A helical minibinder and its variants against thioredoxin

The starting design was an 89-residue minibinder that laid two helices against thioredoxin, beside the target's redox-active cysteine pair.

Target sequence: MTTKQQFNNFAEMISGADVPVLVDFYAAWCGPCQMMAPILEQVNERLKSKIRIVKIDTDKYPQLASQYQIHALPTLVLFKQGQPVDRIEGVVPAPNLIEHLQALI

Starting binder sequence: LTEEQFEYMKRNFARHRAMEAKELLKAGKTQREIFRESLELMEKVLREGEDIEDEEELRRYMREVRRELRRALRYYYRKWRRKGEYFKR

Here is the predicted structure of the unmutated complex.
């Protein structure tokens, strides 16, 4: 699969989603990224059908990470109707993240 | 694991580990411990998360990781020393 195909497939998934998509850009070796896993579980539990959470391993998709200028890990990007509408770098406590997302979705 | 993926992973890992080193040093780790633990972490990632079956191939990847990590750590340790910050080796 080519880099252009990887980006096109991602863009189609984001644009085709019927709810906002929260994308977690991470890496397997990233300690702070591990802290986000239980936080995102809480977000998913609270927001269930109102949001979709997708995780992207930046080491597997380096061109996608580059396209969205992912320089810090973890980085969360919220997409609505195919467009990035918010970006959060670093670890955020679940209550704060949920409140923030509720104001945007 | 492609050459492009490994080049990205190597550089990204080294940079992030080196940037995180300051907090680890403040928490009581030594420079040697950080270096060793970082190499152990990447070796585990390569063995368990990547399709690397040959020990000679894994050693080759780890030589490149070691080189990149050492360079990144030296850069940040020098940068912090110029600001008057010194940490245990």
């Amino acid at each position: 699969m080519t880099t252009k195909q990887q980006f096109n497939n991602f863009a189609e998934m984001i644009s085709g989603a019927d709810v906002p998509v929260l994308v977690d850009f991470y890496a397997a070796w990233c300690g702070p990224c591990q802290m986000m896993a239980p936080i995102l579980e809480q977000v998913n539990e609270r927001l269930k059908s109102k949001i979709r959470i997708v995780k992207i391993d930046t080491d597997k998709y380096p061109q996608l990470a580059s396209q969205y200028q992912i320089h810090a890990l973890p980085t969360l990007v919220l997409f609505k109707q195919g467009q990035p509408v918010d970006r959060i770098e670093g670890v955020v406590p679940a209550p704060n993240l949920i409140e923030h997302l509720q104001a945007l979705i | 694991l492609t050459e492009e993926q490994f080049e990205y992973m190597k550089r990204n890992f080294a940079r992030h580990r080196a940037m995180e080193a300051k907090e680890l040093l403040k928490a009581g780790k030594t420079q040697r411990e950080i270096f060793r633990e970082s190499l152990e972490l990447m070796e585990k990632v390569l063995r368990e998360g990547e399709d690397i079956e040959d020990e000679e191939e894994l050693r080759r990847y780890m030589r490149e990781v070691r080189r990149e990590l050492r360079r990144a750590l030296r850069y940040y340790y020098r940068k912090w020393r110029r600001k008057g910050e010194y940490f245990k080796r």

The interface centred on target W29, a loop tryptophan surrounded by N12, F13 and H16 from the binder's first helix and L41, M42 and V45 from its second. Binder E4, Q5, Y8 and M9 followed the target segment from T58 to Q63, where binder E50 also formed a salt bridge with target K60. Binder R15 and H16 hydrogen-bonded to the backbone of target H71.

All structures and changes in binding described here came from prediction, not experiment. Each round tested an edit on the reference, the best design up to that point.

1. M42F put an aromatic ring in place of a second-helix methionine that lay against target W29. The variant ranked lower than the starting design, which remained the reference. No reliable bound structure emerged, but a rigid ring may fit beside the tryptophan less easily than a flexible methionine does.

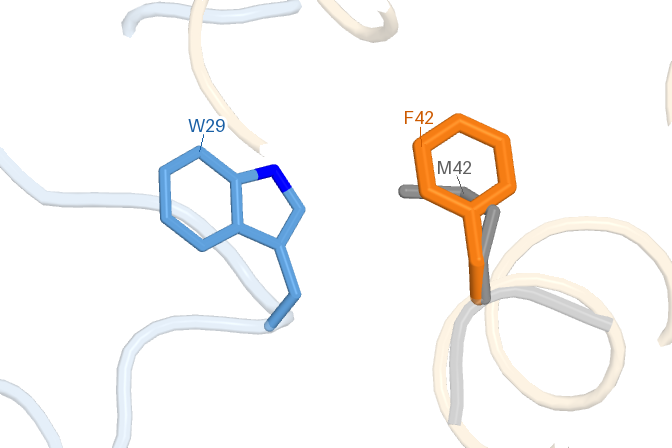
M42F beside target W29, laid onto the earlier design's pose, with the old side chain gray, the new one orange and the target blue. In every panel, a dashed line is a polar contact in that particular model; the discussion ignores those that don't recur across predictions.

2. Q5E gave a negative charge to the first-helix glutamine that hydrogen-bonded to the backbone of target K60. The calculation disfavored it, and the pose was uncertain. Glutamate lacks the amide's hydrogen-bond donor and would sit near target D59, so a lost bond and charge repulsion are both plausible causes.

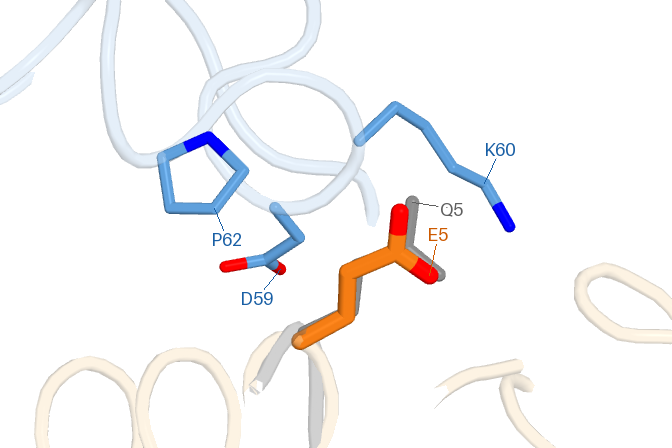
Q5E laid onto the earlier pose, with target D59, K60 and P62.

3. E20W replaced a first-helix glutamate that only grazed target P32. Predicted binding was essentially unchanged, and the edit was not kept. The tryptophan did rest on the proline, but binder Y8 lost its contact with target D59 and binder E50 its salt bridge to target K60. The gain at one edge may have been cancelled by the losses elsewhere.

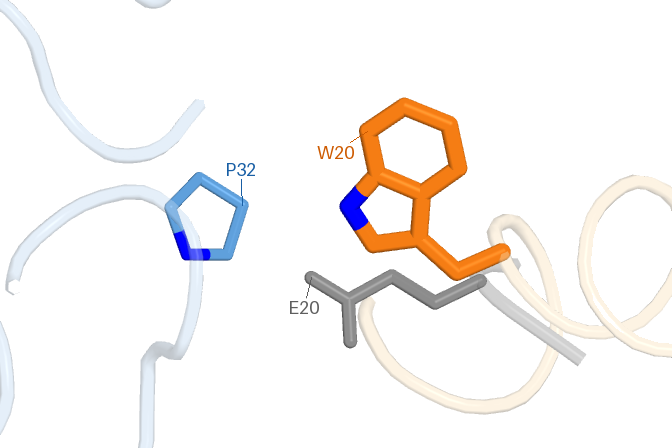
E20W shown with target P32.

4. Q5I exchanged the glutamine bonded to the target K60 backbone for a branched hydrocarbon. This was a poorer predicted binder, with no dependable placement on the target. Since isoleucine is neutral, charge alone cannot account for both edits at this position; their shared loss of the amide seems the simpler explanation.

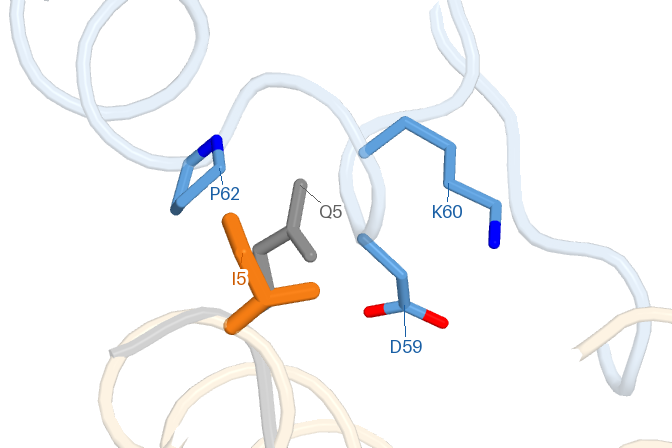
Q5I superimposed on the earlier pose near target D59, K60 and P62.

5. M9Y introduced tyrosine where a first-helix methionine touched target D59. Predicted binding was reduced, and the starting design stayed in place. The complex was too uncertain to interpret, though the broad ring may have needed more room than the space beside this target loop allowed.

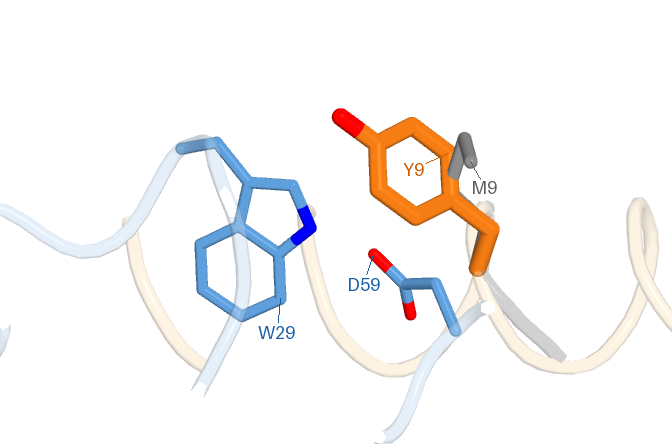
M9Y laid onto the earlier pose, with target W29 and D59.

6. F13T swapped a first-helix phenylalanine, which leaned on target W29, for a small polar residue. The variant was inferior by the score and had no well-defined binding mode. Threonine would cover much less of the indole and is also a poor helix former, either of which could have contributed.

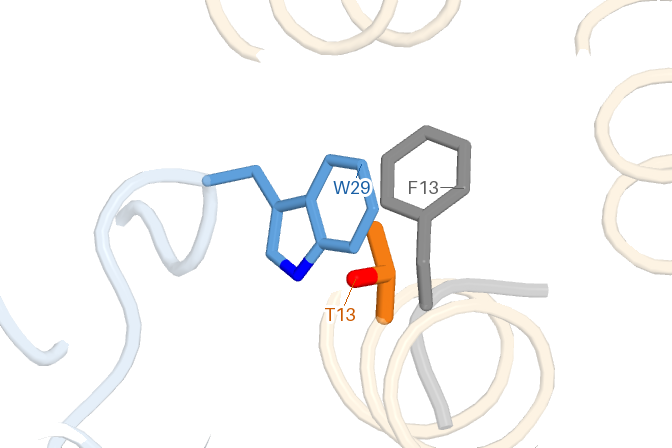
F13T next to target W29.

7. E4D shortened by one methylene the first-helix glutamate that hydrogen-bonded to target Q63. It ranked higher and became the reference. The aspartate made no persistent contact with the target, so the contacts do not explain the gain. The bond to target Q63 was apparently dispensable.

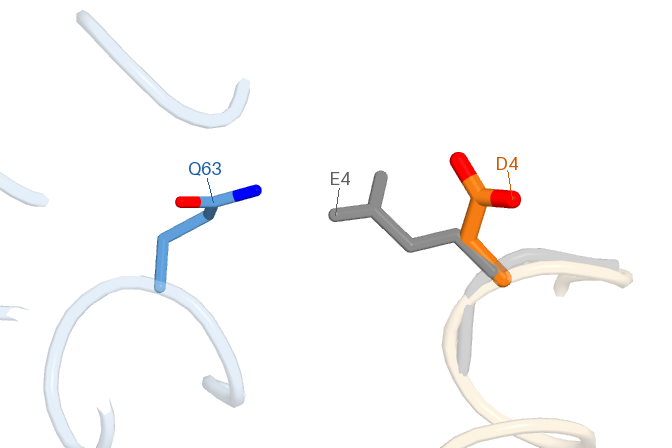
E4D shown with target Q63.

8. M9H placed an imidazole at the methionine that packed against target D59. Predicted binding fell far below that of the new reference, and no trustworthy pose was obtained. Histidine is smaller than tyrosine, so bulk was probably not the whole problem in round 5. Both results suggest a preference for a pliable, nonpolar chain over a ring with polar groups.

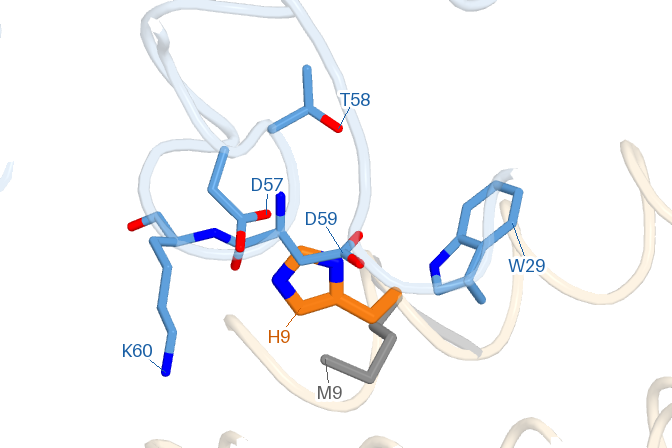
M9H laid onto the earlier pose among target W29, D57, T58, D59 and K60.

9. F13W enlarged the aromatic side chain that met target W29. The calculation strongly disfavored the edit and could not place the binder with confidence. Aromatic character alone was evidently insufficient. With several other binder residues gathered around the same tryptophan, a second indole may have been too large.

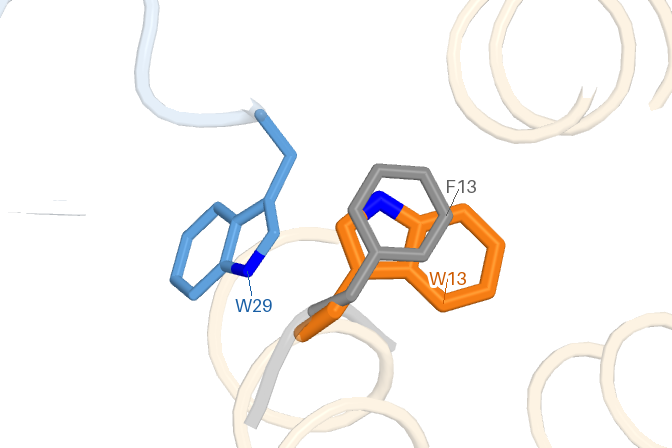
F13W alongside target W29.

10. E50W substituted tryptophan for the second-helix glutamate that was salt-bridged to target K60. Predicted binding improved, and the edit was carried forward with E4D. The new ring lay against target D59 and K60, while binder M9 gained a contact with target W29. Broader packing probably outweighed the ion pair, as salt bridges exposed to water often contribute little.

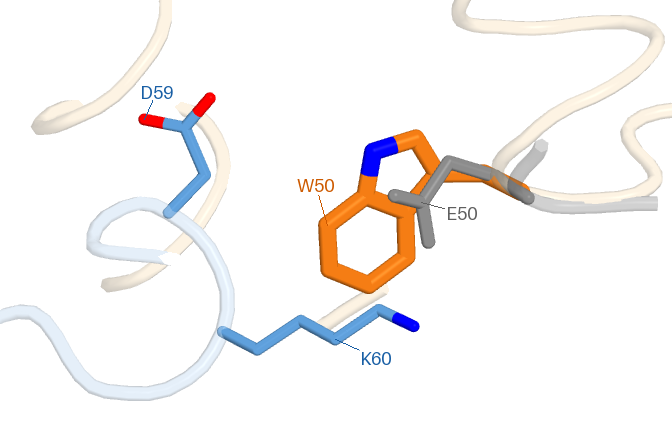
E50W with target D59 and K60.

11. F13V put a small hydrophobic residue in place of the phenylalanine against target W29. The variant ranked far lower, and its bound arrangement was unresolved. Valine has threonine's shape without the hydroxyl, which argues against polarity as the sole cause in round 6. With smaller and larger replacements all disfavored, the size and shape of phenylalanine appeared to matter.

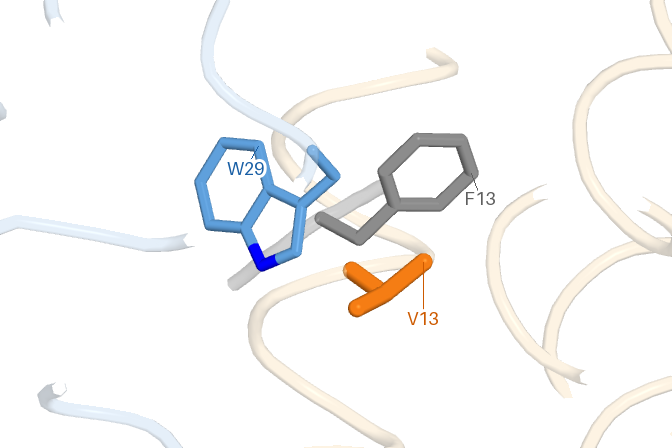
F13V shown beside target W29.

12. Q5H replaced the glutamine that, in this reference, both bonded to the target K60 backbone and touched target P62. The result was a much poorer predicted binder without a reliable pose. Histidine can donate a hydrogen bond, but its ring presumably could not reproduce the reach and orientation of the glutamine amide.

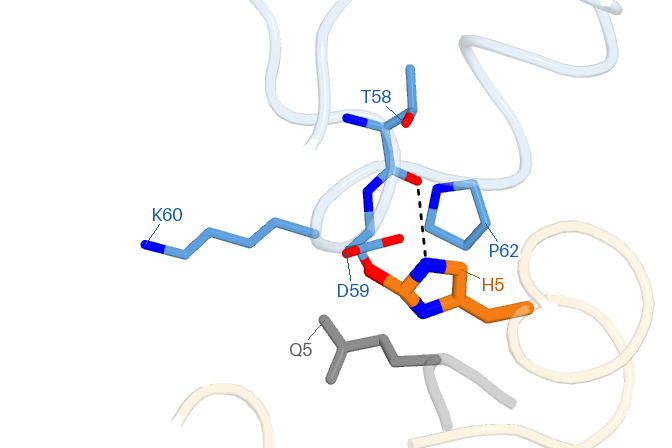
Q5H near target T58, D59, K60 and P62.

13. G49E added a side chain at a second-helix glycine that had no lasting contact with the target. It was favored by the calculation, making E4D+E50W+G49E the reference. The glutamate packed against target A28, next to the central tryptophan. That contact may have helped, as may the greater helix propensity of glutamate, and this round could not separate the two effects.

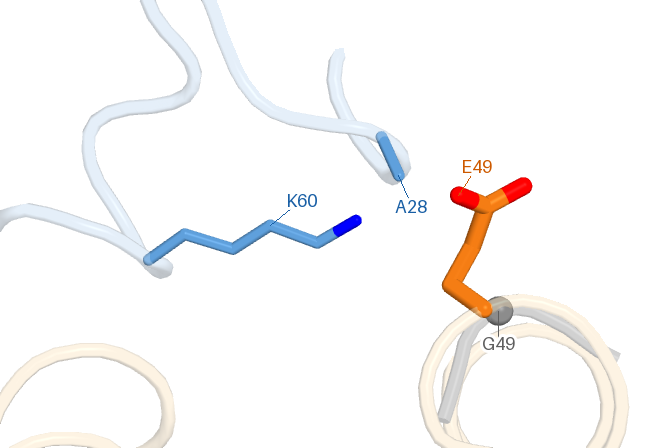
G49E with target A28 and K60.

14. H16F changed the first-helix histidine that touched target W29 and hydrogen-bonded to the target H71 backbone. The variant ranked about level with the reference, which kept its histidine. Phenylalanine gave up the hydrogen bond but contacted target W29, A72 and L73, so wider nonpolar packing seems to have made up the difference.

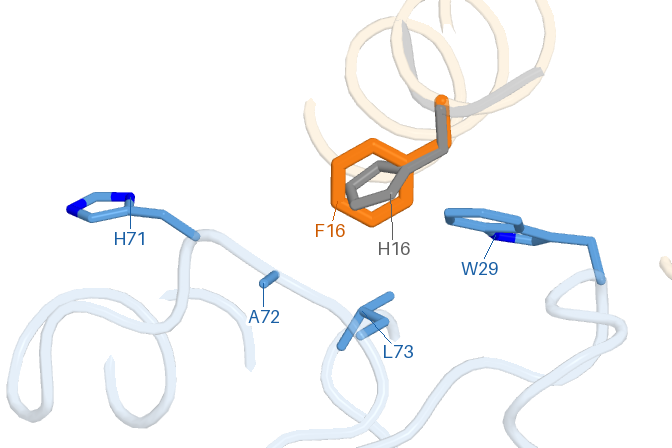
H16F among target W29, H71, A72 and L73.

15. Y8F removed the hydroxyl from the first-helix tyrosine lying across target T58, D59 and P62. Predicted binding stayed about the same, and the edit was not adopted. Phenylalanine preserved that packing, suggesting that the ring did most of the work. Elsewhere, binder E49 came close to the similarly charged target D57, with no evident net cost.

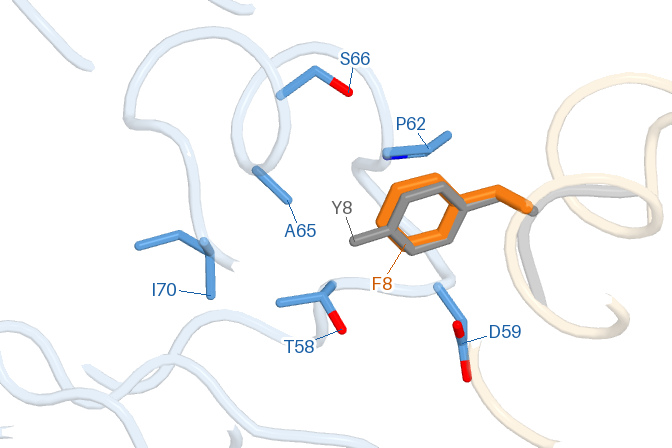
Y8F with nearby target residues, including T58, D59 and P62.

16. V45W introduced a large indole at the second-helix valine that nestled against target A28 and W29. It was far inferior by the score, and no convincing complex was found. The compact valine probably sat where the helix closely approached the target loop, leaving too little space for tryptophan.

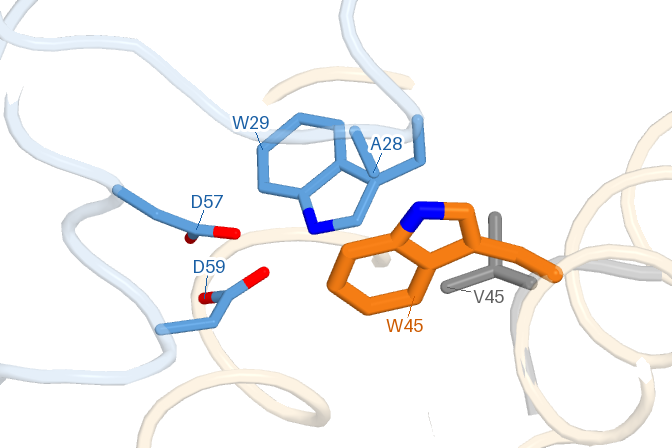
V45W laid onto the earlier pose, with target A28, W29, D57 and D59.

17. W50E restored the original glutamate in place of the tryptophan resting on target D59 and K60. Predicted binding was greatly reduced, so the tryptophan stayed. The salt bridge to target K60 returned, but the glutamate lay close to target D57, and binder M9 lost its contact with target W29. With binder E49 now adjacent, crowded negative charge may explain why the reversal cost more than round 10 had gained.

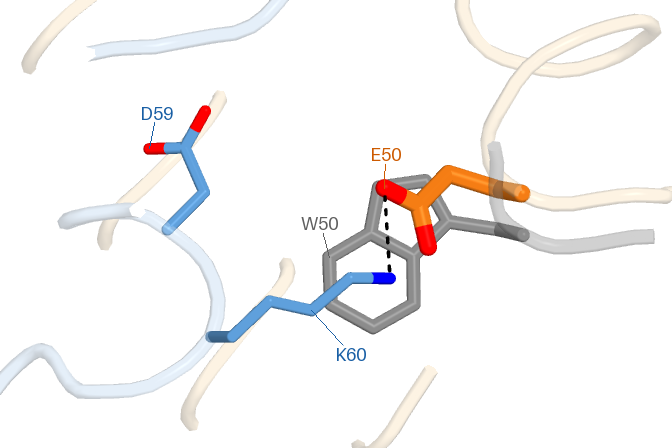
W50E beside target D59 and K60.

18. Y8H put a smaller, more polar ring at the tyrosine that covered target T58, D59 and P62. The calculation showed no clear preference, and the reference was retained. Histidine kept the same packing partners and added a hydrogen bond to target D59. That bond may only have offset the smaller ring surface or the cost of removing water from polar groups.

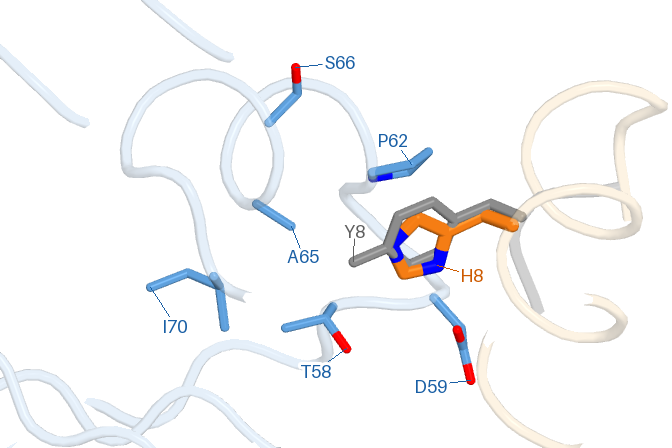
Y8H with surrounding target residues, including T58, D59 and P62.

The best design overall was E4D+G49E+E50W, the reference from round 13 onward. It was a far better predicted binder than the start, and its interface was modelled with confidence.

Final binder sequence: LTEDQFEYMKRNFARHRAMEAKELLKAGKTQREIFRESLELMEKVLREEWDIEDEEELRRYMREVRRELRRALRYYYRKWRRKGEYFKR

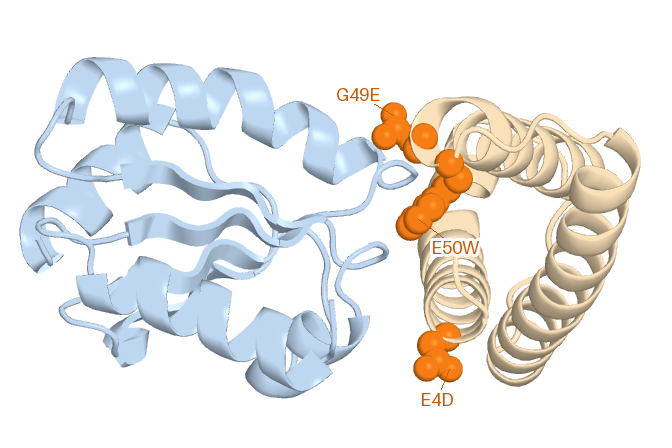
The whole final complex, with the target pale blue, the binder pale orange and the side chains changed by E4D+G49E+E50W as orange spheres.

Above all, the predictions favored a close-fitting enclosure for target W29, formed by binder M9, N12, F13, H16, L41, M42 and V45. Among the side chains compared, they preferred flexible methionines at binder positions 9 and 42, phenylalanine at 13 and compact valine at 45. Rings at 9, 42 or 45 were disfavored, as were both smaller and larger residues at 13. Binder N12 and L41 were never varied, so their requirements remain open.

Along the target segment from T58 to P62, the predictions favored glutamine at binder position 5 to bond with the backbone, and tryptophan at 50 to cover target D59 and K60. Tyrosine, phenylalanine and histidine served about equally at binder position 8, as did histidine and phenylalanine at 16, near target H71. At the margins, aspartate was preferred to glutamate at binder position 4, and glutamate to glycine at 49.

By these calculations, a binder should keep the fit around target W29 and the amide directed at the target K60 backbone, and avoid an acid at position 50, near target D57 and D59. An extra contact or hydrogen bond did not by itself ensure better predicted binding, so each is best weighed against what the edit gives up.